Student: The target is the MIT domain of the calpain-like protease palB from Emericella nidulans: MSRTSSAPSQKSLISRALKAERDVITASSQSQALDAAIDAAEHYMKALALTSSSKDRNVLDAKCKEWLTRAEKIKGSEDWRSVA

The starting antibody Fv is: VH: EVQLVQSGAEVKKPGESLKISCKGSGYTLTSNRMGWVRQMPGKGLEWMGIINLDDSDTRYSPSFQGQVTISADKSITTAYLQWSSLKASDTAMYYCARSSSYRAFAYWGQGTLVTVSS VL: DIVMTQTPLSSPVTLGQPASISCRSSQSNPLLLILGGLSWLQQRPGQPPRLLIYDVSKRASGVPDRFSGSGAGTDFTLKISRVEAEDVGVYYCMQSLFSSYTFGGGTKVEIK

Here is the predicted structure of the unmutated complex.
Amino acid sequence: MSRTSSAPSQKSLISRALKAERDVITASSQSQALDAAIDAAEHYMKALALTSSSKDRNVLDAKCKEWLTRAEKIKGSEDWRSVA
Amino acid sequence: EVQLVQSGAEVKKPGESLKISCKGSGYTLTSNRMGWVRQMPGKGLEWMGIINLDDSDTRYSPSFQGQVTISADKSITTAYLQWSSLKASDTAMYYCARSSSYRAFAYWGQGTLVTVSS
Amino acid sequence: DIVMTQTPLSSPVTLGQPASISCRSSQSNPLLLILGGLSWLQQRPGQPPRLLIYDVSKRASGVPDRFSGSGAGTDFTLKISRVEAEDVGVYYCMQSLFSSYTFGGGTKVEIK
Repeated sequence: MSRTSSAPSQKSLISRALKAERDVITASSQSQALDAAIDAAEHYMKALALTSSSKDRNVLDAKCKEWLTRAEKIKGSEDWRSVA
Repeated sequence: EVQLVQSGAEVKKPGESLKISCKGSGYTLTSNRMGWVRQMPGKGLEWMGIINLDDSDTRYSPSFQGQVTISADKSITTAYLQWSSLKASDTAMYYCARSSSYRAFAYWGQGTLVTVSS
Repeated sequence: DIVMTQTPLSSPVTLGQPASISCRSSQSNPLLLILGGLSWLQQRPGQPPRLLIYDVSKRASGVPDRFSGSGAGTDFTLKISRVEAEDVGVYYCMQSLFSSYTFGGGTKVEIK
């Protein structure tokens, strides 16, 4: 495998999603929190694409939708810390 | 102030390799993502890919996946764009850009002109 | 990938008159509008691109208030209320919702 960064596995993508979730909590601005929430959703979306079990797919799909909803709330709220 | 300084113009022959650079300086606390944009002579802007300097997470436009390599050296805040074998159709201006709030490209390098001809 | 379709291709404008540039997203839901992943760039002749508008409607630092951006659904608009000579150049919309960014095809603004 010859890529500039490691090939993402499902486990690696979930780990990145979990890190992005923590970054929302520690964000110092609305735009940082929003950026991290979108990252979380995207990583779950990519992990879902690598997943064949219907139970696991349902969990990842739910996580992706959850973080898109959180991103929307963060974007639309001046009190964004309370919705993070 | 944030500045992006790109390596100098290149004149190359088809089949040669090339690695160009974009060094960031100044300070931003909002994003560590650097993108590469191609502009062929007389044409529009084409997004090639982006790298997060923090973890080297790299994403490519489908049009450029497998055609170029994007890499970075976080210790000197530098992103790279690399070809293993240049083609005449790679003749273009190449810009780097740094992401900021809402993933907009607020900072742009001066451009690196790459000319590939026999 | 999300395709950004930009119109018109060319906009010749009399000095002091308004210009309006449109950009439409191929994405069927309005996530781009909702999450603010739409920006506008200006490229003057011989220069690198410059950010004008981010988050659909917010002006970047140093951008005059004659530039404004708006969006509805999947349609986005850049307006220049009174075109000046320094506004000559090519304008691009850009979407950056996820890590797969795309540009519109560009609109050349020129003085007629």

Where does it sit?

Tutor: Every structure and binding outcome here is computed, not measured. H: and L: mark the heavy and light chains, each numbered sequentially, and target residues have no prefix.

The site is mostly helical. H:R33 and H:R103 form salt bridges with the acidic pair D35 and D39. Nearby, L:F98 lies against I38, E42 and M45, and L:L35 against I38 and A71. H:D57 pairs with R16, H:R59 with E42, and L:D55 with K75. Each round is compared with the template, the best design so far.

Student: Where does H:N52D/H:R103A/L:I34A stand relative to the starting template?

Tutor: Far behind in predicted binding, with no reliable placement on the target. Alanine in CDR-H3 cannot replace the arginine's salt bridges to D35 and D39, which is a plausible cause. However, L:I34, which touched E72, also shrinks, and H:52, which had no steady contact, gains a charge.

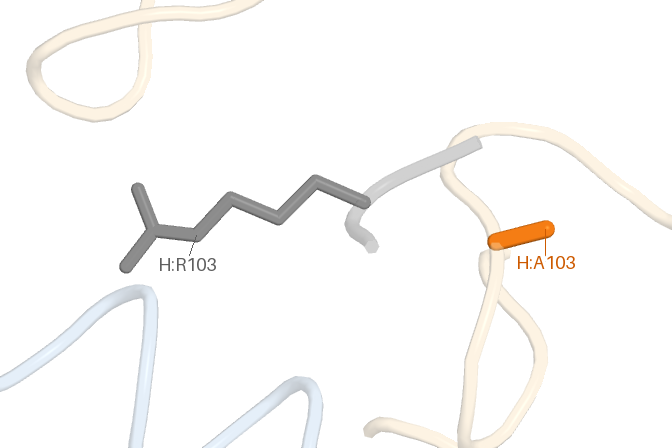
H:R103A, with the old binder laid onto the new pose, the old side chain gray and the new orange; target residues, blue in close-ups, are too distant to draw here. Here and below, any dashes link polar atoms that lie close in one sampled model; some don't hold up in repeat predictions, and the text doesn't count them.

Student: Is H:R33H/H:T58Q/H:S101F expected to enhance or reduce affinity?

Tutor: It is expected to reduce it. Histidine in CDR-H1 is shorter than arginine and mostly neutral, so it gives up both salt bridges and only grazes D39. H:Q58 gains a hydrogen bond to S5 and H:F101 settles against S31, but these apparently do not compensate.

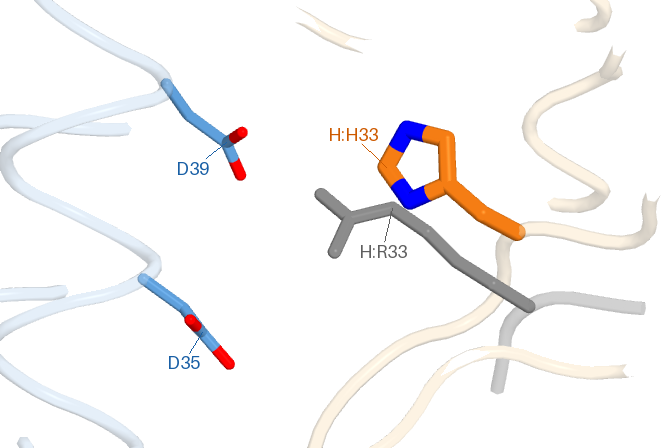
H:R33H beside target D35 and D39.

Student: How does H:S31N/L:I34A fare against the template?

Tutor: It fares worse in the prediction. H:N31 brushes D35, where serine had no steady contact, and L:A34 still meets E72 while adding a backbone hydrogen bond to K75. The pose shifts, however, and H:R59 loses its salt bridge to E42. Neither mutation can be blamed alone.

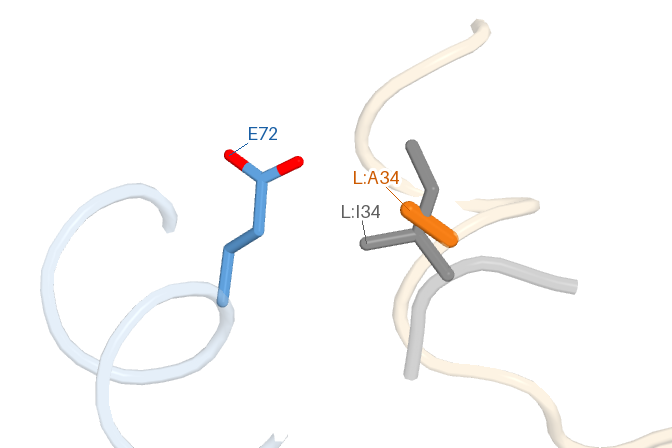
L:I34A beside target E72.

Student: Is H:R103K/L:L97V likely to harm binding?

Tutor: Yes, it is predicted to be very harmful, and no dependable pose emerges. Lysine keeps the charge but lacks arginine's broad, flat group of hydrogen bond donors, so D35 and D39 may need more than charge from H:103. L:L97 only skimmed I38, though its replacement could contribute.

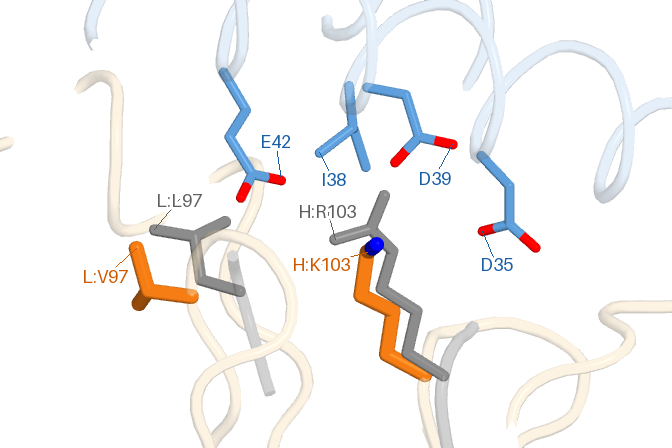
H:R103K/L:L97V with target D35, I38, D39 and E42.

Student: Can I order H:S101Y/L:G36S without worrying about losing binding?

Tutor: Going by the prediction, binding should hold steady. Like the residues they replace, H:Y101 hardly reaches S31 and L:S36 hardly reaches K75. CDR-L1 trades some packing contacts for others, and the template stays.

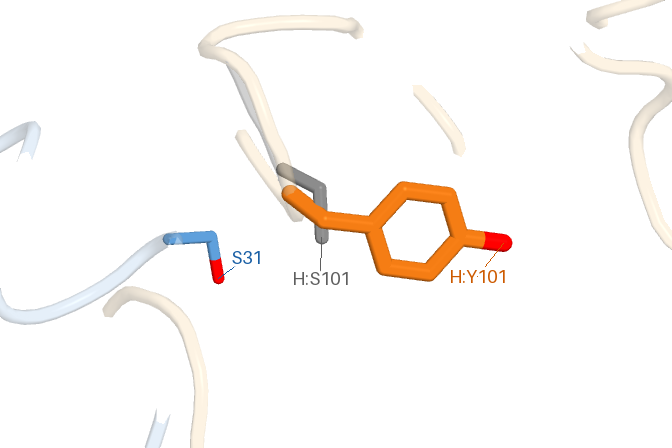
H:S101Y beside target S31.

Student: Is H:S31N/H:S99Q tolerated without loss of affinity?

Tutor: Yes, predicted affinity even improves, and this becomes the template. H:N31 again just brushes D35, and H:99 in CDR-H3 has no steady contact before or after. The benefit may be indirect, since H:R103 gains a salt bridge to E42 and H:R59 a hydrogen bond to H43.

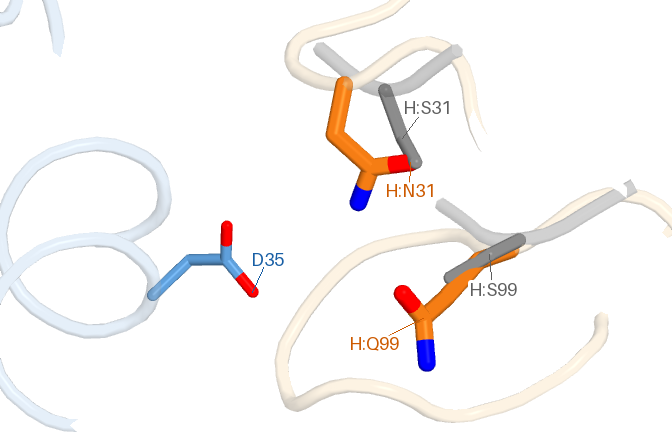
H:S31N/H:S99Q with target D35.

Student: Where does L:I34A/L:L38V stand relative to this template?

Tutor: Level in predicted binding, so it is not kept. L:I34 rested against E72 and made a backbone hydrogen bond to K75, whereas alanine only grazes both. L:38 has no steady contact either way. New heavy-chain contacts with Q32 and S2 may offset the loss.

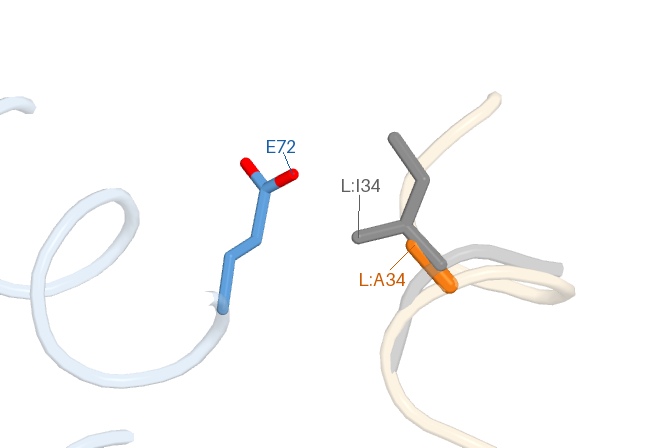
L:I34A next to target E72.

Student: Should L:I34A/L:G37F enhance or reduce affinity?

Tutor: It is expected to do neither, and the template stays. Glycine had no steady contact, while phenylalanine finds L34, I38 and K75, whose hydrocarbon surfaces suit a ring. But alanine again loosens its hold, the pose shifts, and L:L35 leaves I38, so gains and losses may cancel.

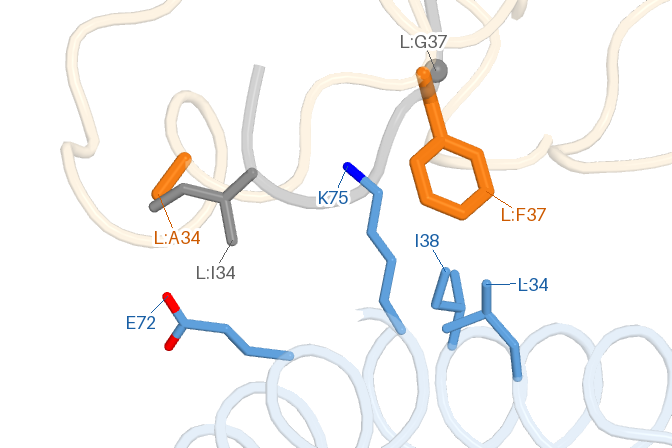
L:I34A/L:G37F with target L34, I38, E72 and K75.

Student: How does H:S101L/L:S99R fare?

Tutor: About equally in the prediction, so it is not carried forward. In CDR-L3, L:99 exchanges hydrogen bonds to E42 for salt bridges to D35 and D39 as the pose shifts. H:101 swaps a hydrogen bond to S31 for contact with Q30. The acidic pair already has positive partners in the template, so perhaps another adds little.

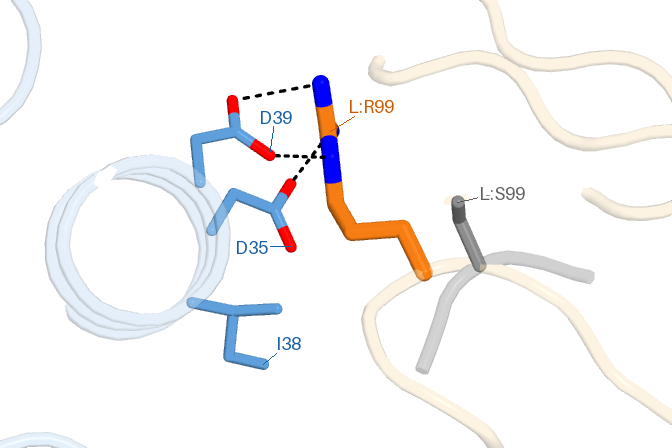
L:S99R with target D35, I38 and D39, the old binder laid onto the new pose.

Student: Is L:I34P/L:G36A likely to be harmful?

Tutor: No, it is predicted to be neutral, and the template stands. Proline preserves the contacts with E72 and K75, while L:A36 loses only a faint touch on K75. H:R103 loses its bridges to D39 and E42, possibly balanced by new CDR-H1 hydrogen bonds to S29 and S31.

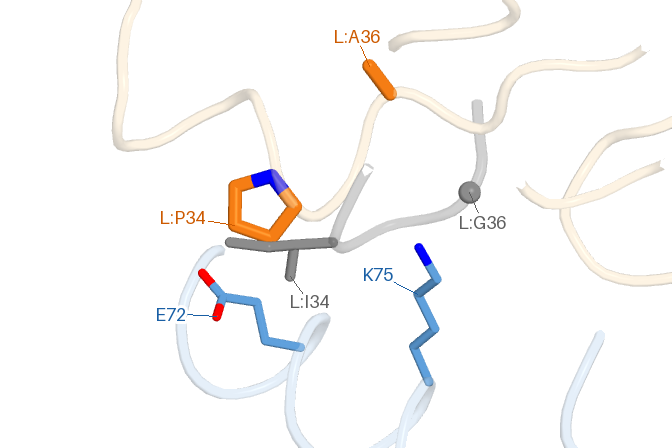
L:I34P/L:G36A with target E72 and K75.

Student: Could I use L:L33Q/L:I34A/L:S100P without losing binding?

Tutor: Yes, modelled binding improves slightly, making this the template. Neither L:33 nor L:100 has a steady contact before or after, and L:A34 stays against E72 but loses the bond to K75. L:S99 gains a backbone hydrogen bond to K46, perhaps because the neighboring proline shapes the loop, though no mutation is isolated.

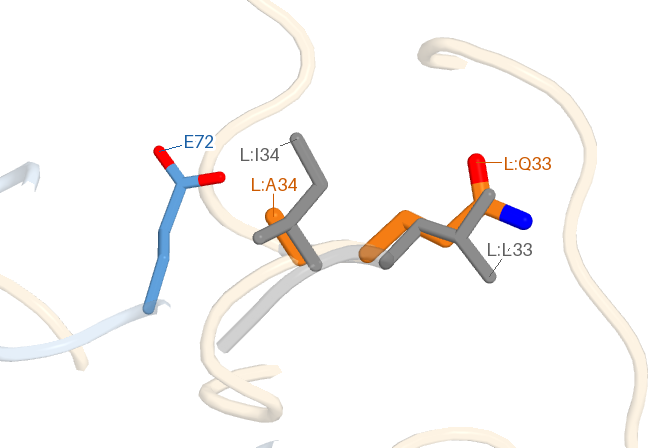
L:L33Q/L:I34A with target E72.

Student: Is H:D55E/L:F98H tolerated?

Tutor: No, predicted affinity falls sharply. L:F98 lay across I38, E42, M45 and L68, a largely nonpolar patch, and the more polar histidine keeps only a glancing contact with E42. That probably drives the loss, but H:55 also moves from near K19 to bond with Q32, and the shifted pose breaks salt bridges to D39 and R16.

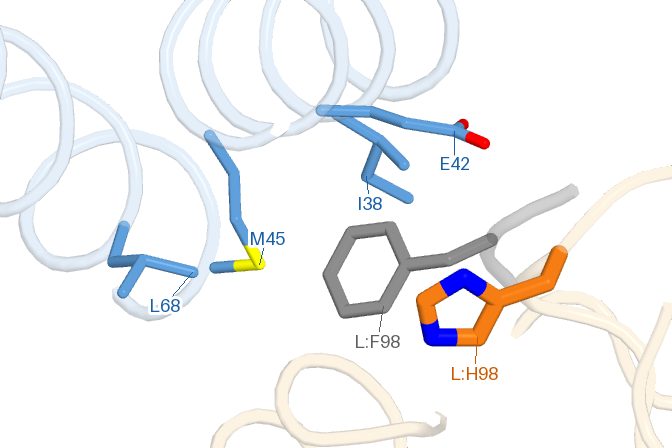
L:F98H with target I38, E42, M45 and L68.

Student: Where does H:D55A/H:S101T/H:R103W stand?

Tutor: Far behind the template in the prediction, and in a different pose. Tryptophan lies against L34, I38, A71 and K75, but arginine's bridges to D35, D39 and E42 are gone. The other two positions make only marginal contacts before and after. Nonpolar bulk seems a poor substitute at H:103.

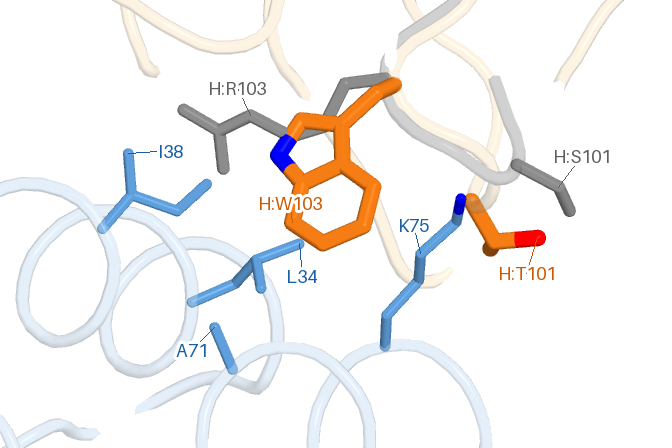
H:S101T/H:R103W with target L34, I38, A71 and K75, the old binder laid onto the new pose.

Student: Is H:R33K/L:G36Q expected to enhance or reduce affinity?

Tutor: It is expected to enhance it, and it becomes the template. Lysine keeps the salt bridges to D35 and D39 that histidine lost, and L:Q36, like glycine, only skims K75. H:N31 now nestles against Q32 and hydrogen bonds to D35. The slimmer lysine may let CDR-H1 settle closer, although the two mutations are not separated.

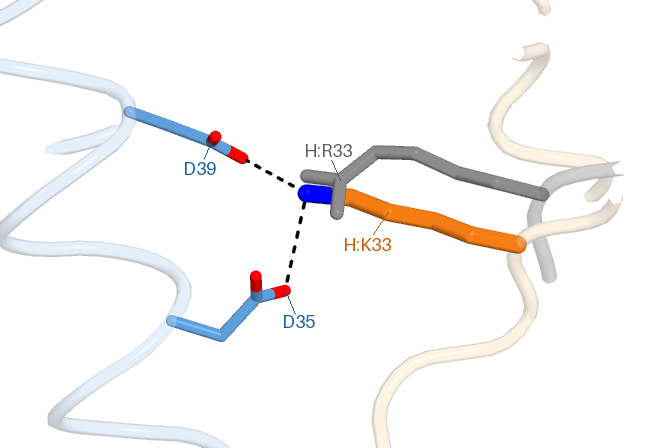
H:R33K beside target D35 and D39.

Student: How does H:N31S/H:K33R fare by comparison?

Tutor: It is predicted to fare worse. Arginine still bridges to both aspartates, but serine loses asparagine's packing and hydrogen bonds with Q32 and D35. H:D55 also loses its bridge to K19. Since L:Q36 remains, this supports a contribution from the CDR-H1 pair.

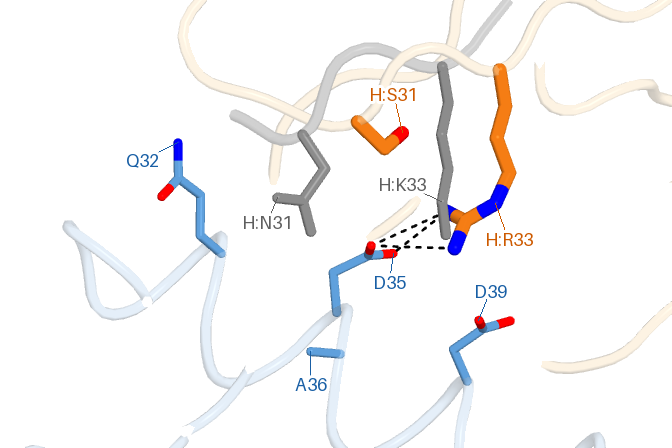
H:N31S/H:K33R with target Q32, D35, A36 and D39.

Student: Is H:N31L/L:L35V likely to hurt binding?

Tutor: No, it is modelled as neutral, and the template stays. Leucine covers Q32 and D35 without asparagine's hydrogen bonds, suggesting that filling this space may be enough. L:V35 loses a backbone bond to K75 but still meets I38, A71 and E72.

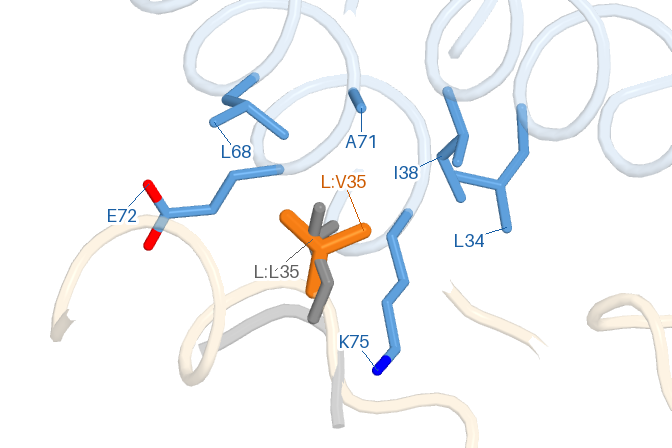
L:L35V with target L34, I38, L68, A71, E72 and K75.

Student: Can I order H:K33R/H:S101Y/L:A34S without giving up binding?

Tutor: Predicted binding holds steady, leaving the template unchanged. Arginine keeps both bridges, though H:N31 loses its packing. Two marginal positions may compensate: H:Y101 now leans on S31, and L:S34 hydrogen bonds to E72 and K75. Any advantage of lysine at H:33 can evidently be offset.

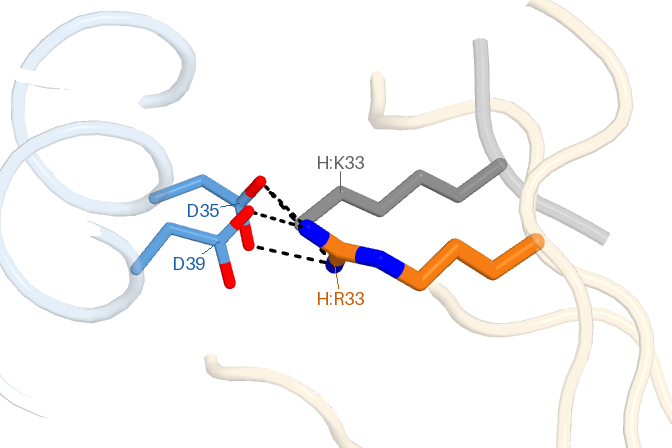
H:K33R beside target D35 and D39.

Student: Which design is best overall?

Tutor: The template from the H:R33K/L:G36Q round: VH: EVQLVQSGAEVKKPGESLKISCKGSGYTLTNNKMGWVRQMPGKGLEWMGIINLDDSDTRYSPSFQGQVTISADKSITTAYLQWSSLKASDTAMYYCARQSSYRAFAYWGQGTLVTVSS VL: DIVMTQTPLSSPVTLGQPASISCRSSQSNPLLQALQGLSWLQQRPGQPPRLLIYDVSKRASGVPDRFSGSGAGTDFTLKISRVEAEDVGVYYCMQSLFSPYTFGGGTKVEIK

It carries H:S31N/H:R33K/H:S99Q and L:L33Q/L:I34A/L:G36Q/L:S100P. Its predicted binding is far better than at the start, with a confidently modelled interface in which H:Q99 also hydrogen bonds to D35.

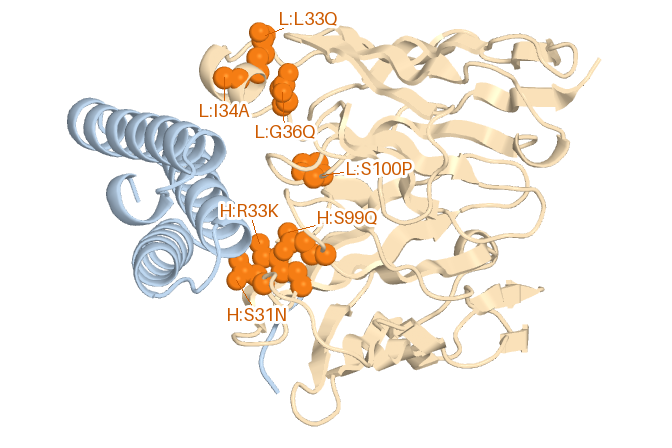
The final complex, with the target pale blue, the binder pale orange and side chains that differ from the start as orange spheres.

Student: What does this target want from a binder?

Tutor: The predictions favor positive charges facing D35 and D39, with arginine at H:103 and lysine or arginine at H:33. They also favor nonpolar cover around I38, from phenylalanine at L:98 and leucine or valine at L:35. Asparagine or leucine at H:31 fits against Q32 and D35, and the best design keeps the outer salt bridges from H:D57, H:R59 and L:D55. H:101, L:34 and L:36 accept more variety, depending on the accompanying mutations.

They disfavor replacing H:R103, even with lysine, and placing histidine at H:33 or L:98. Each of those comes with other mutations, so the blame is inferred, but the favored designs keep both the acidic pair and the nonpolar patch beside it engaged.